Mutating a minibinder against an Acidithiobacillus DUF302 protein

The target is a DUF302 domain-containing protein from Acidithiobacillus.

Target sequence: MDNSLLAGLFHWYSPYDVAQTARQLEDALKVQGFTIFTHFDHSRAAQEVGYQMLPTEVLVFGNPKGGTPLMLAAPTLAIDLPSKILIRQDKNLTVEVFFNRRALK

Starting binder: MKSLKELLLEALEKLIKYAEKYEDDEKVKNNLDEAKEFYEEIKELEDEEVSEEDVIAFDIGELMIKIGIDKVKEDNQ

Predicted structure:
């Protein structure tokens, strides 16, 4: 994997499946005061159009108290907000969590 | 008053030391390695370059490490 493309992208490993990992992350984010705006189930969407895809979900979350002042100061930041977490299973059945900490840089 | 960078490095040090108790188990080892790499990356940043997104990355990593440790303890019962 190209390390220059990963400079801002952290990944973590989960011993649980994608669905359970996503629910645990949602619960933890809510406890920390974040809002879960939406989620995407990419493998479900792929199935609906005739493809098989290993479990893949994206959580979209943020905190308007922090995000709004940033966008008032620099309106174009809206393209990079809110924050997103990817939870996916790879071909080895390993469940990974990705977060791009450089999205706003 | 400590900067956000200093607070984050301190939190990472504590997390790493705790996780090292379980470093022989694959459910923890890979995440511990990621946390150590994260520590070195933050250490190289200037104070101004550390942001709320770095704190979110730490929070996610802390959760994933604790989940792995809980699973190790559960499997050893």
């Amino acid at each position: 994997m190209d390390n220059s493309l990963l400079a801002g992208l952290f990944h973590w490993y989960s011993p649980y499946d994608v669905a359970q990992t996503a629910r645990q992350l949602e619960d933890a984010l809510k406890v920390q005061g974040f809002t879960i705006f939406t989620h995407f189930d990419h493998s479900r969407a792929a199935q609906e159009v005739g493809y098989q895809m290993l479990p893949t979900e994206v959580l979209v979350f943020g905190n308007p108290k922090g995000g709004t002042p940033l966008m008032l100061a620099a309106p174009t930041l809206a393209i990079d907000l809110p924050s997103k977490i990817l939870i996916r299973q790879d071909k080895n059945l390993t469940v990974e969590v990705f977060f791009n900490r450089r999205a706003l840089k | 008053m400590k900067s956000l960078k200093e607070l984050l490095l301190e939190a990472l040090e504590k997390l790493i030391k705790y996780a090292e108790k379980y470093e022989d188990d694959e459910k923890v080892k890979n995440n511990l390695d990621e946390a150590k790499e994260f520590y070195e990356e933050i250490k190289e940043l200037e104070d101004e370059e550390v942001s709320e997104e770095d704190v979110i990355a730490f929070d996610i990593g802390e959760l994933m490490i604790k989940i792995g440790i809980d699973k190790v303890k559960e499997d050893n019962q």

All structures here are computer models, so every effect on binding is predicted rather than measured.

The first variant, K17A, performs about as well in silico as the starting binder, which remains the current lead. Position 17 lies in the binder's helix 1, and neither lysine nor alanine makes lasting contact with the target, which probably explains the indifference.

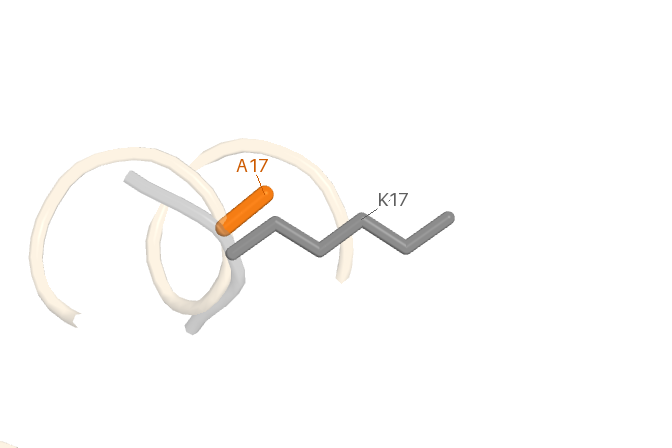
K17A, with no target residue near enough to draw; close-ups show the old side chain in gray, the new in orange and target residues in blue. Only one of the repeated predictions is pictured each time, with dashes for its possible hydrogen bonds; the text follows the consensus of the predictions, so the two can differ.

I60W, in helix 3, is expected to reduce affinity. The isoleucine rests against target I85 and F99. Tryptophan keeps both and reaches target L25 and L29, but binder I56 loses target F34 and F61. The bulky ring may win its contacts by displacing a well-seated neighbor.

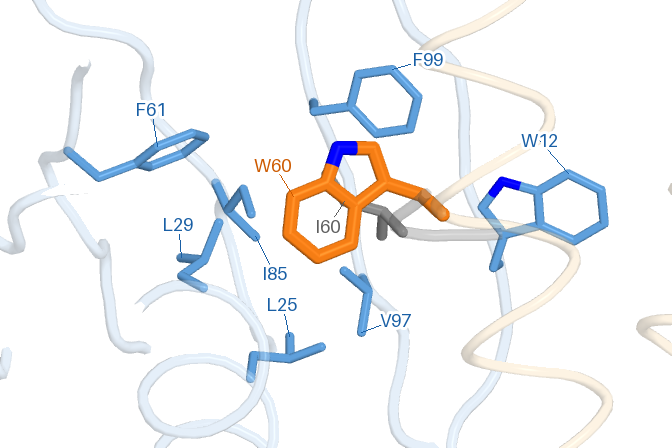
I60W among target L25, L29, F61, I85 and F99.

One turn along the helix, M64W underperforms in silico. Methionine lies against target W12, S14 and V97, and tryptophan adds target P15, Y16, T21 and L25. Meanwhile, binder K27 and I67 lose target P15 and Q24, respectively. A rigid ring seems to fit less comfortably than a flexible chain, even though it touches more.

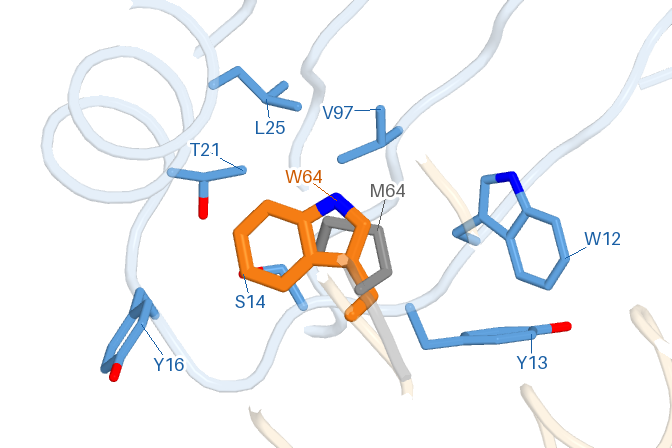
M64W with target W12, S14, Y16, T21, L25 and V97.

N31D, in helix 2, leaves predicted affinity about the same and is not kept. Like asparagine, aspartate touches target W12 and Y13 and hydrogen-bonds to the latter's backbone. Their similar shapes plausibly matter more here than their difference in charge.

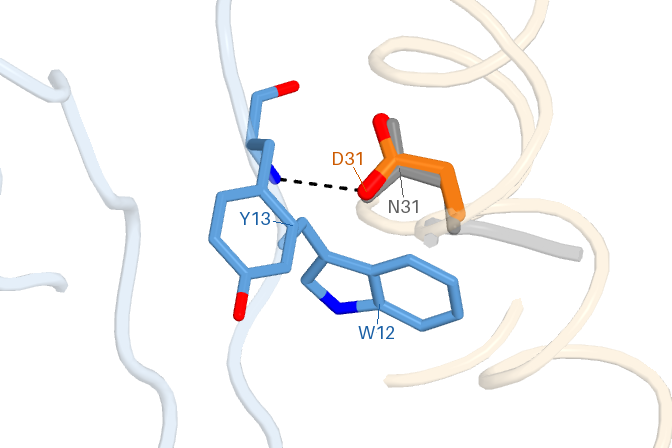
N31D beside target W12 and Y13.

L45M also matches the current lead in silico. This loop leucine only grazes target R101 and R102, and methionine just brushes the first of them, so there is probably little to gain or lose.

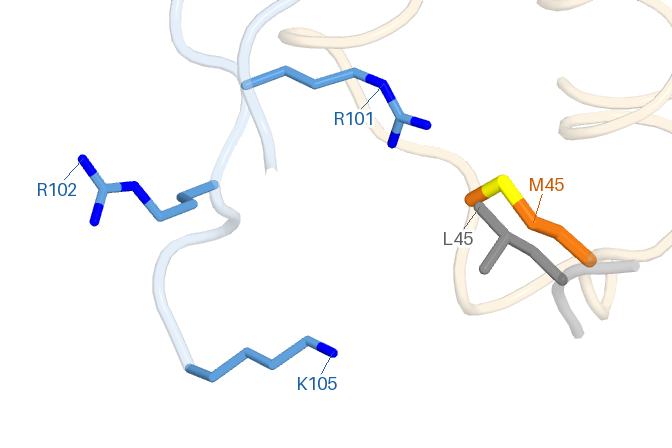
L45M near target R101, R102 and K105.

With N30K+I60L, no real change in affinity is expected. Lysine in helix 2 takes over the asparagine's contact with target Y13, while leucine meets target I85 and F99 as isoleucine does. Position 60 appears to accept another aliphatic side chain of the same size.

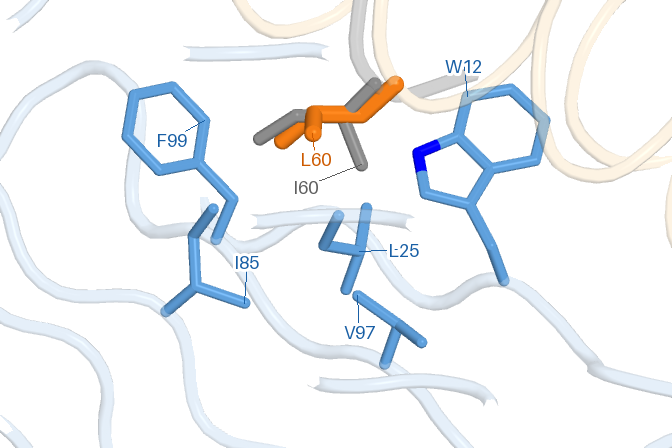
I60L among target W12, L25, I85, V97 and F99.

M64K is expected to reduce affinity sharply. The variant cannot be placed reliably on the target, so its contacts are unknown. A likely cause is the cost of burying a charge where methionine lies against target W12 and V97.

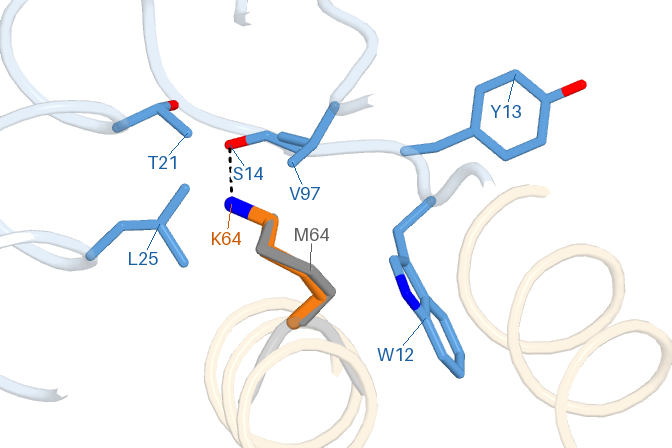
M64K with target W12, S14, T21, L25 and V97.

E53K, in helix 3, comes out about even in silico, and the starting binder is still the current lead. Glutamate leans on target F99, R101 and L104, whereas lysine only skims target S83 and the stretch from F99 to R102. The negative charge seems dispensable despite the nearby arginines.

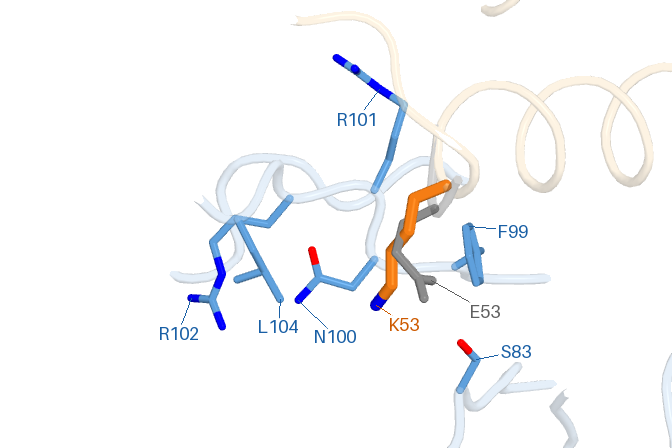
E53K near target S83, F99, N100, R101, R102 and L104.

L63T, also in helix 3, outperforms in silico and becomes the current lead. Threonine touches the same target residues as leucine, L25 and A28. Elsewhere, binder K27 gains target Y13 and S14, and binder E34 hydrogen-bonds to the backbone of target H11, though binder I67 loses target Q24. The smaller side chain may let helix 2 settle closer to the target's strand.

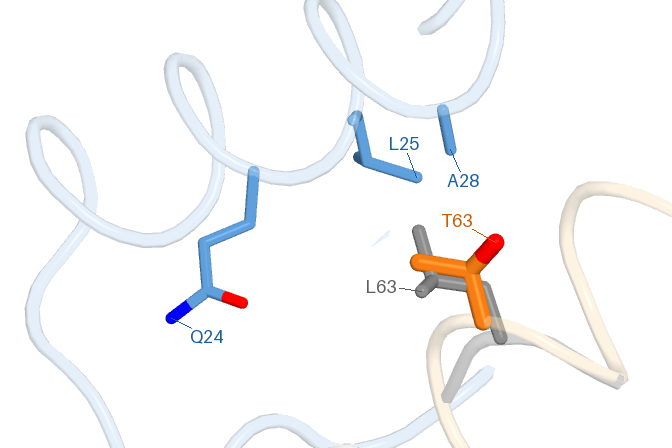
L63T facing target Q24, L25 and A28.

Farther along helix 3, I67L has no appreciable effect on predicted affinity and is set aside. Isoleucine contacts target P15 and Y16, while leucine contacts target Y16 and Q24, apparently an even trade.

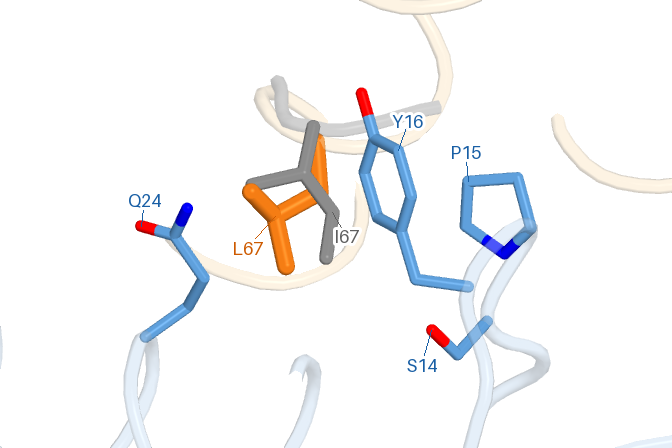
I67L beside target S14, P15, Y16 and Q24.

E37Y+E53K is expected to enhance affinity, and both mutations join the current lead. In helix 2, a glutamate with no stable partner becomes a tyrosine lying against target R101. Position 53 shifts from target R101 and L104 to target F99 and N100, and binder E34 gains a salt bridge to target R101 as binder D54 loses one. Aromatic rings pair well with arginine's flat charged group, so the tyrosine is a plausible contributor. However, it is never tested alone, and the neutral result for E53K comes from an earlier lead, so the two may cooperate.

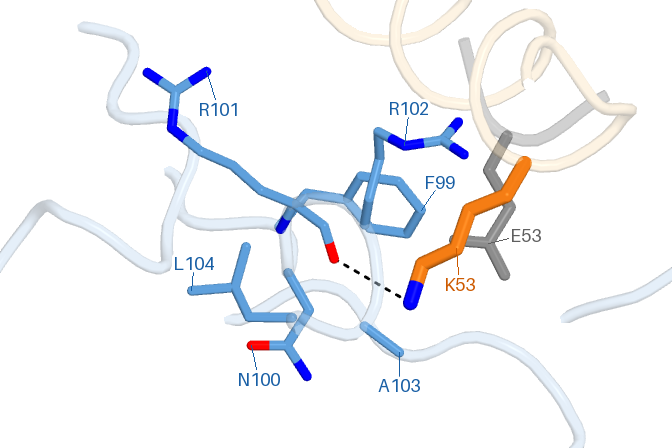
E53K with target F99, N100, R101, R102 and L104.

N31S+M64I underperforms by a wide margin in silico. Serine preserves the hydrogen bond to the backbone of target Y13 but gives up asparagine's packing against target W12 and Y13. Isoleucine retains target W12, L25 and V97 and adds Y13, while losing S14 and T21. Both mutations alter the fit along the same target strand, and this variant cannot separate their effects.

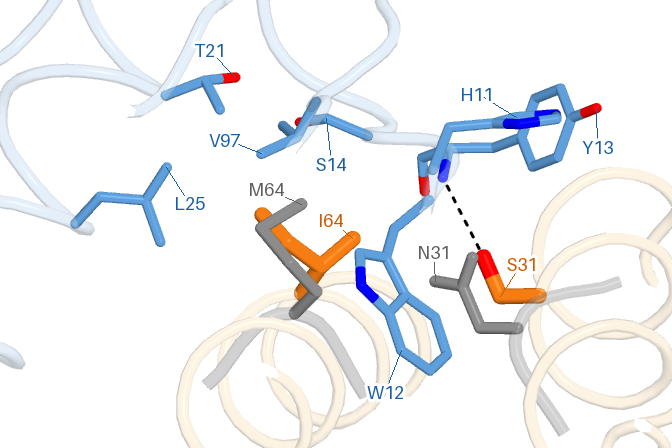
N31S+M64I around target W12, Y13, S14, T21, L25 and V97.

For E52Y+K53N, in helix 3, the models predict a large reduction in affinity. Glutamate 52 has only a glancing contact with target G66, and tyrosine finds no lasting partner. Asparagine 53 keeps target F99, trades N100 for R101 and L104, and hydrogen-bonds to the target backbone at R101. Binder E34 loses its salt bridge to target R101, and binder K27 leaves target Y13 and S14. This suggests a shift of helix 2, which either mutation could cause.

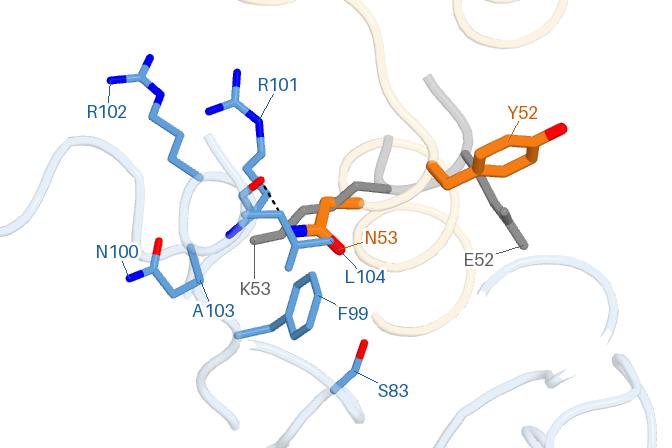
E52Y+K53N near target S83, F99, N100, R101 and L104.

D59I, in helix 3, outperforms the current lead in silico and is carried forward. Aspartate touches only target Q32, while isoleucine also reaches target A28 and F34. Replacing a charge with a hydrocarbon probably suits this largely nonpolar patch. Binder E52 also gains target F34, and binder K53 forms a hydrogen bond to the backbone of target N100, although helix 2 gives up some contacts along target H11 to Y13.

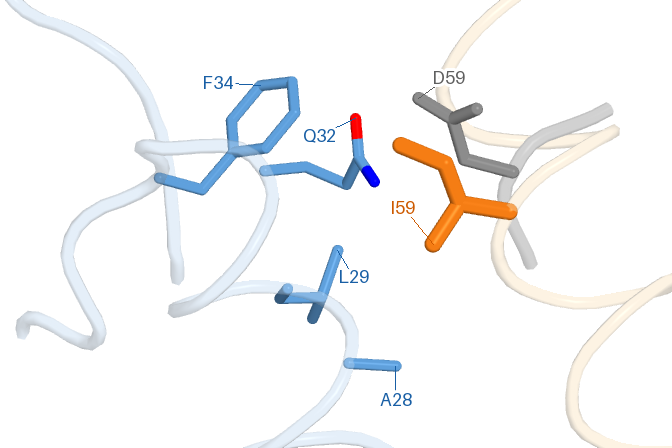
D59I facing target A28, L29, Q32 and F34.

L45A+G61Y is expected to reduce affinity. Alanine drops the loop leucine's contact with target R102. In helix 3, tyrosine reaches target F10 and W12, where glycine scarcely meets the latter. Binder E34 loses both of those aromatic partners and its salt bridge to target R101. The new ring may crowd it out, but the shortened loop side chain could also contribute.

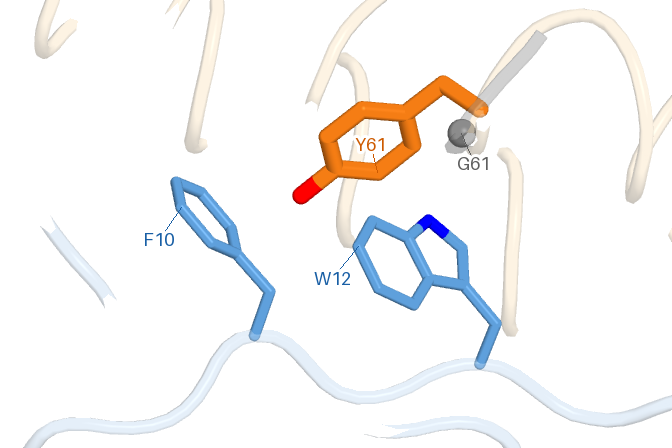
G61Y beside target F10 and W12.

M64I+I67L holds level with the current lead in silico and is not adopted. Isoleucine 64 keeps target W12, L25 and V97 while losing S14 and T21, and leucine 67 retains target P15, Y16 and Q24. Since M64I is tolerated here, N31S becomes the likelier cause of the earlier drop with N31S+M64I, though both the lead and the accompanying mutation differ.

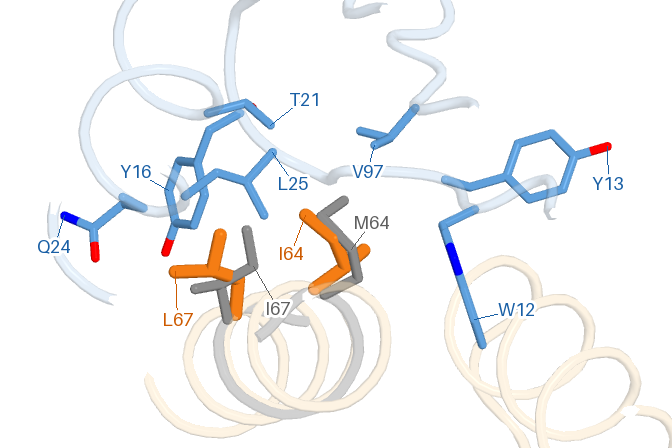
M64I+I67L among target W12, Y16, T21, Q24, L25 and V97.

In silico, E34K+D54A underperforms. Binder E34 in helix 2 and D54 in helix 3 form salt bridges with target R101 and R102, respectively, and both bridges disappear. Lysine lies along target H11 to Y13 with a hydrogen bond to the backbone, while alanine hardly reaches target A103 and L104. Lost charge pairing is a reasonable explanation, but the share of each mutation is unknown.

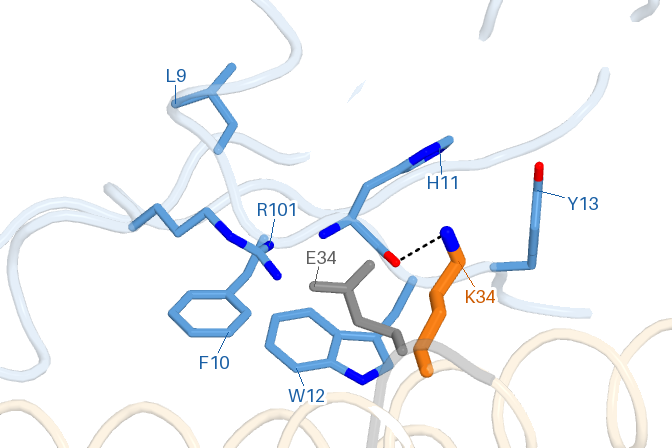
E34K with target F10, H11, W12, Y13 and R101.

N31W is expected to reduce affinity greatly. Tryptophan keeps the contact with target W12 and the hydrogen bond to the backbone of target Y13, and it spreads over target Y13 and P15. Binder K27, however, loses target Y13, S14 and P15. The large ring appears to take space that its neighbor needs.

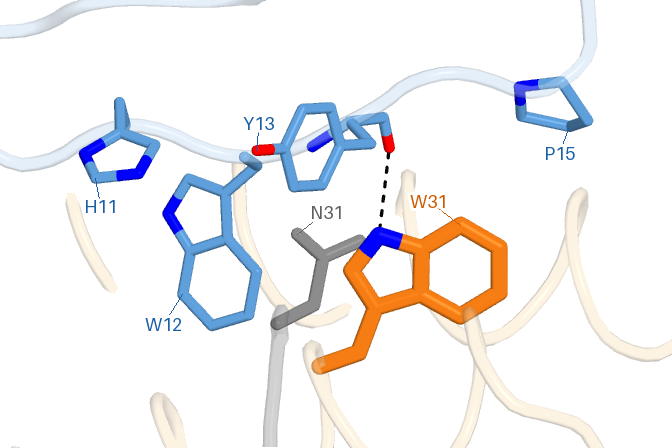
N31W beside target H11, W12, Y13 and P15.

The best design overall carries E37Y+E53K+D59I+L63T. It far outperforms the starting binder in silico, and its interface is modeled with confidence.

Final binder: MKSLKELLLEALEKLIKYAEKYEDDEKVKNNLDEAKYFYEEIKELEDEEVSEKDVIAFIIGETMIKIGIDKVKEDNQ

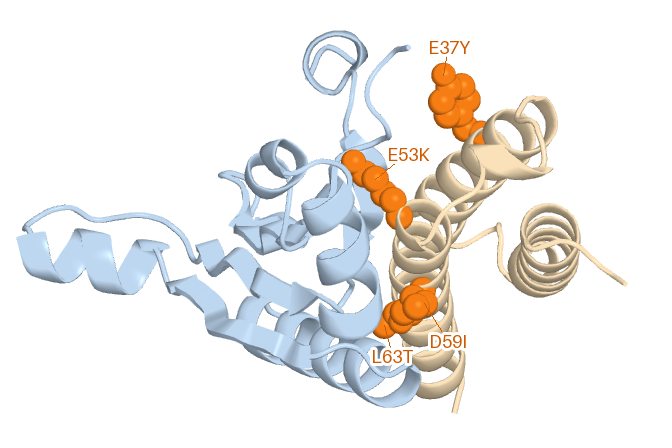
The final complex, with the target in pale blue, the binder in pale orange and the side chains that differ from the start as orange spheres.

Against this target, the predictions favor a binder whose helix 3 presents medium-sized nonpolar side chains. Binder I56, I60 and M64 cover a hydrophobic surface that includes target W12, L25, F34, F61, I85, V97 and F99, and binder I59 extends the coverage over target A28 and F34. Threonine is preferred to leucine at position 63. Conservative aliphatic replacements at 60, 64 and 67 can be tolerated, but show no predicted gain.

Along the target's strand at W12 and Y13, the models favor an asparagine-sized residue at binder position 31, with room left for binder K27. The hydrogen bond to the target backbone seems insufficient by itself, since it survives in variants that fare very poorly. Around target R101 and R102, the favored arrangement keeps the binder's acidic E34, E41 and D54 and combines Y37 with K53.

The predictions argue against a positive charge at binder position 64, against tryptophan at 31, 60 or 64, and against removing the acids at 34 and 54 together. They also disfavor N31S+M64I, E52Y+K53N and L45A+G61Y as pairs. A larger side chain often touches more of this target while costing its neighbors their contacts, so judge each mutation across the whole modeled interface.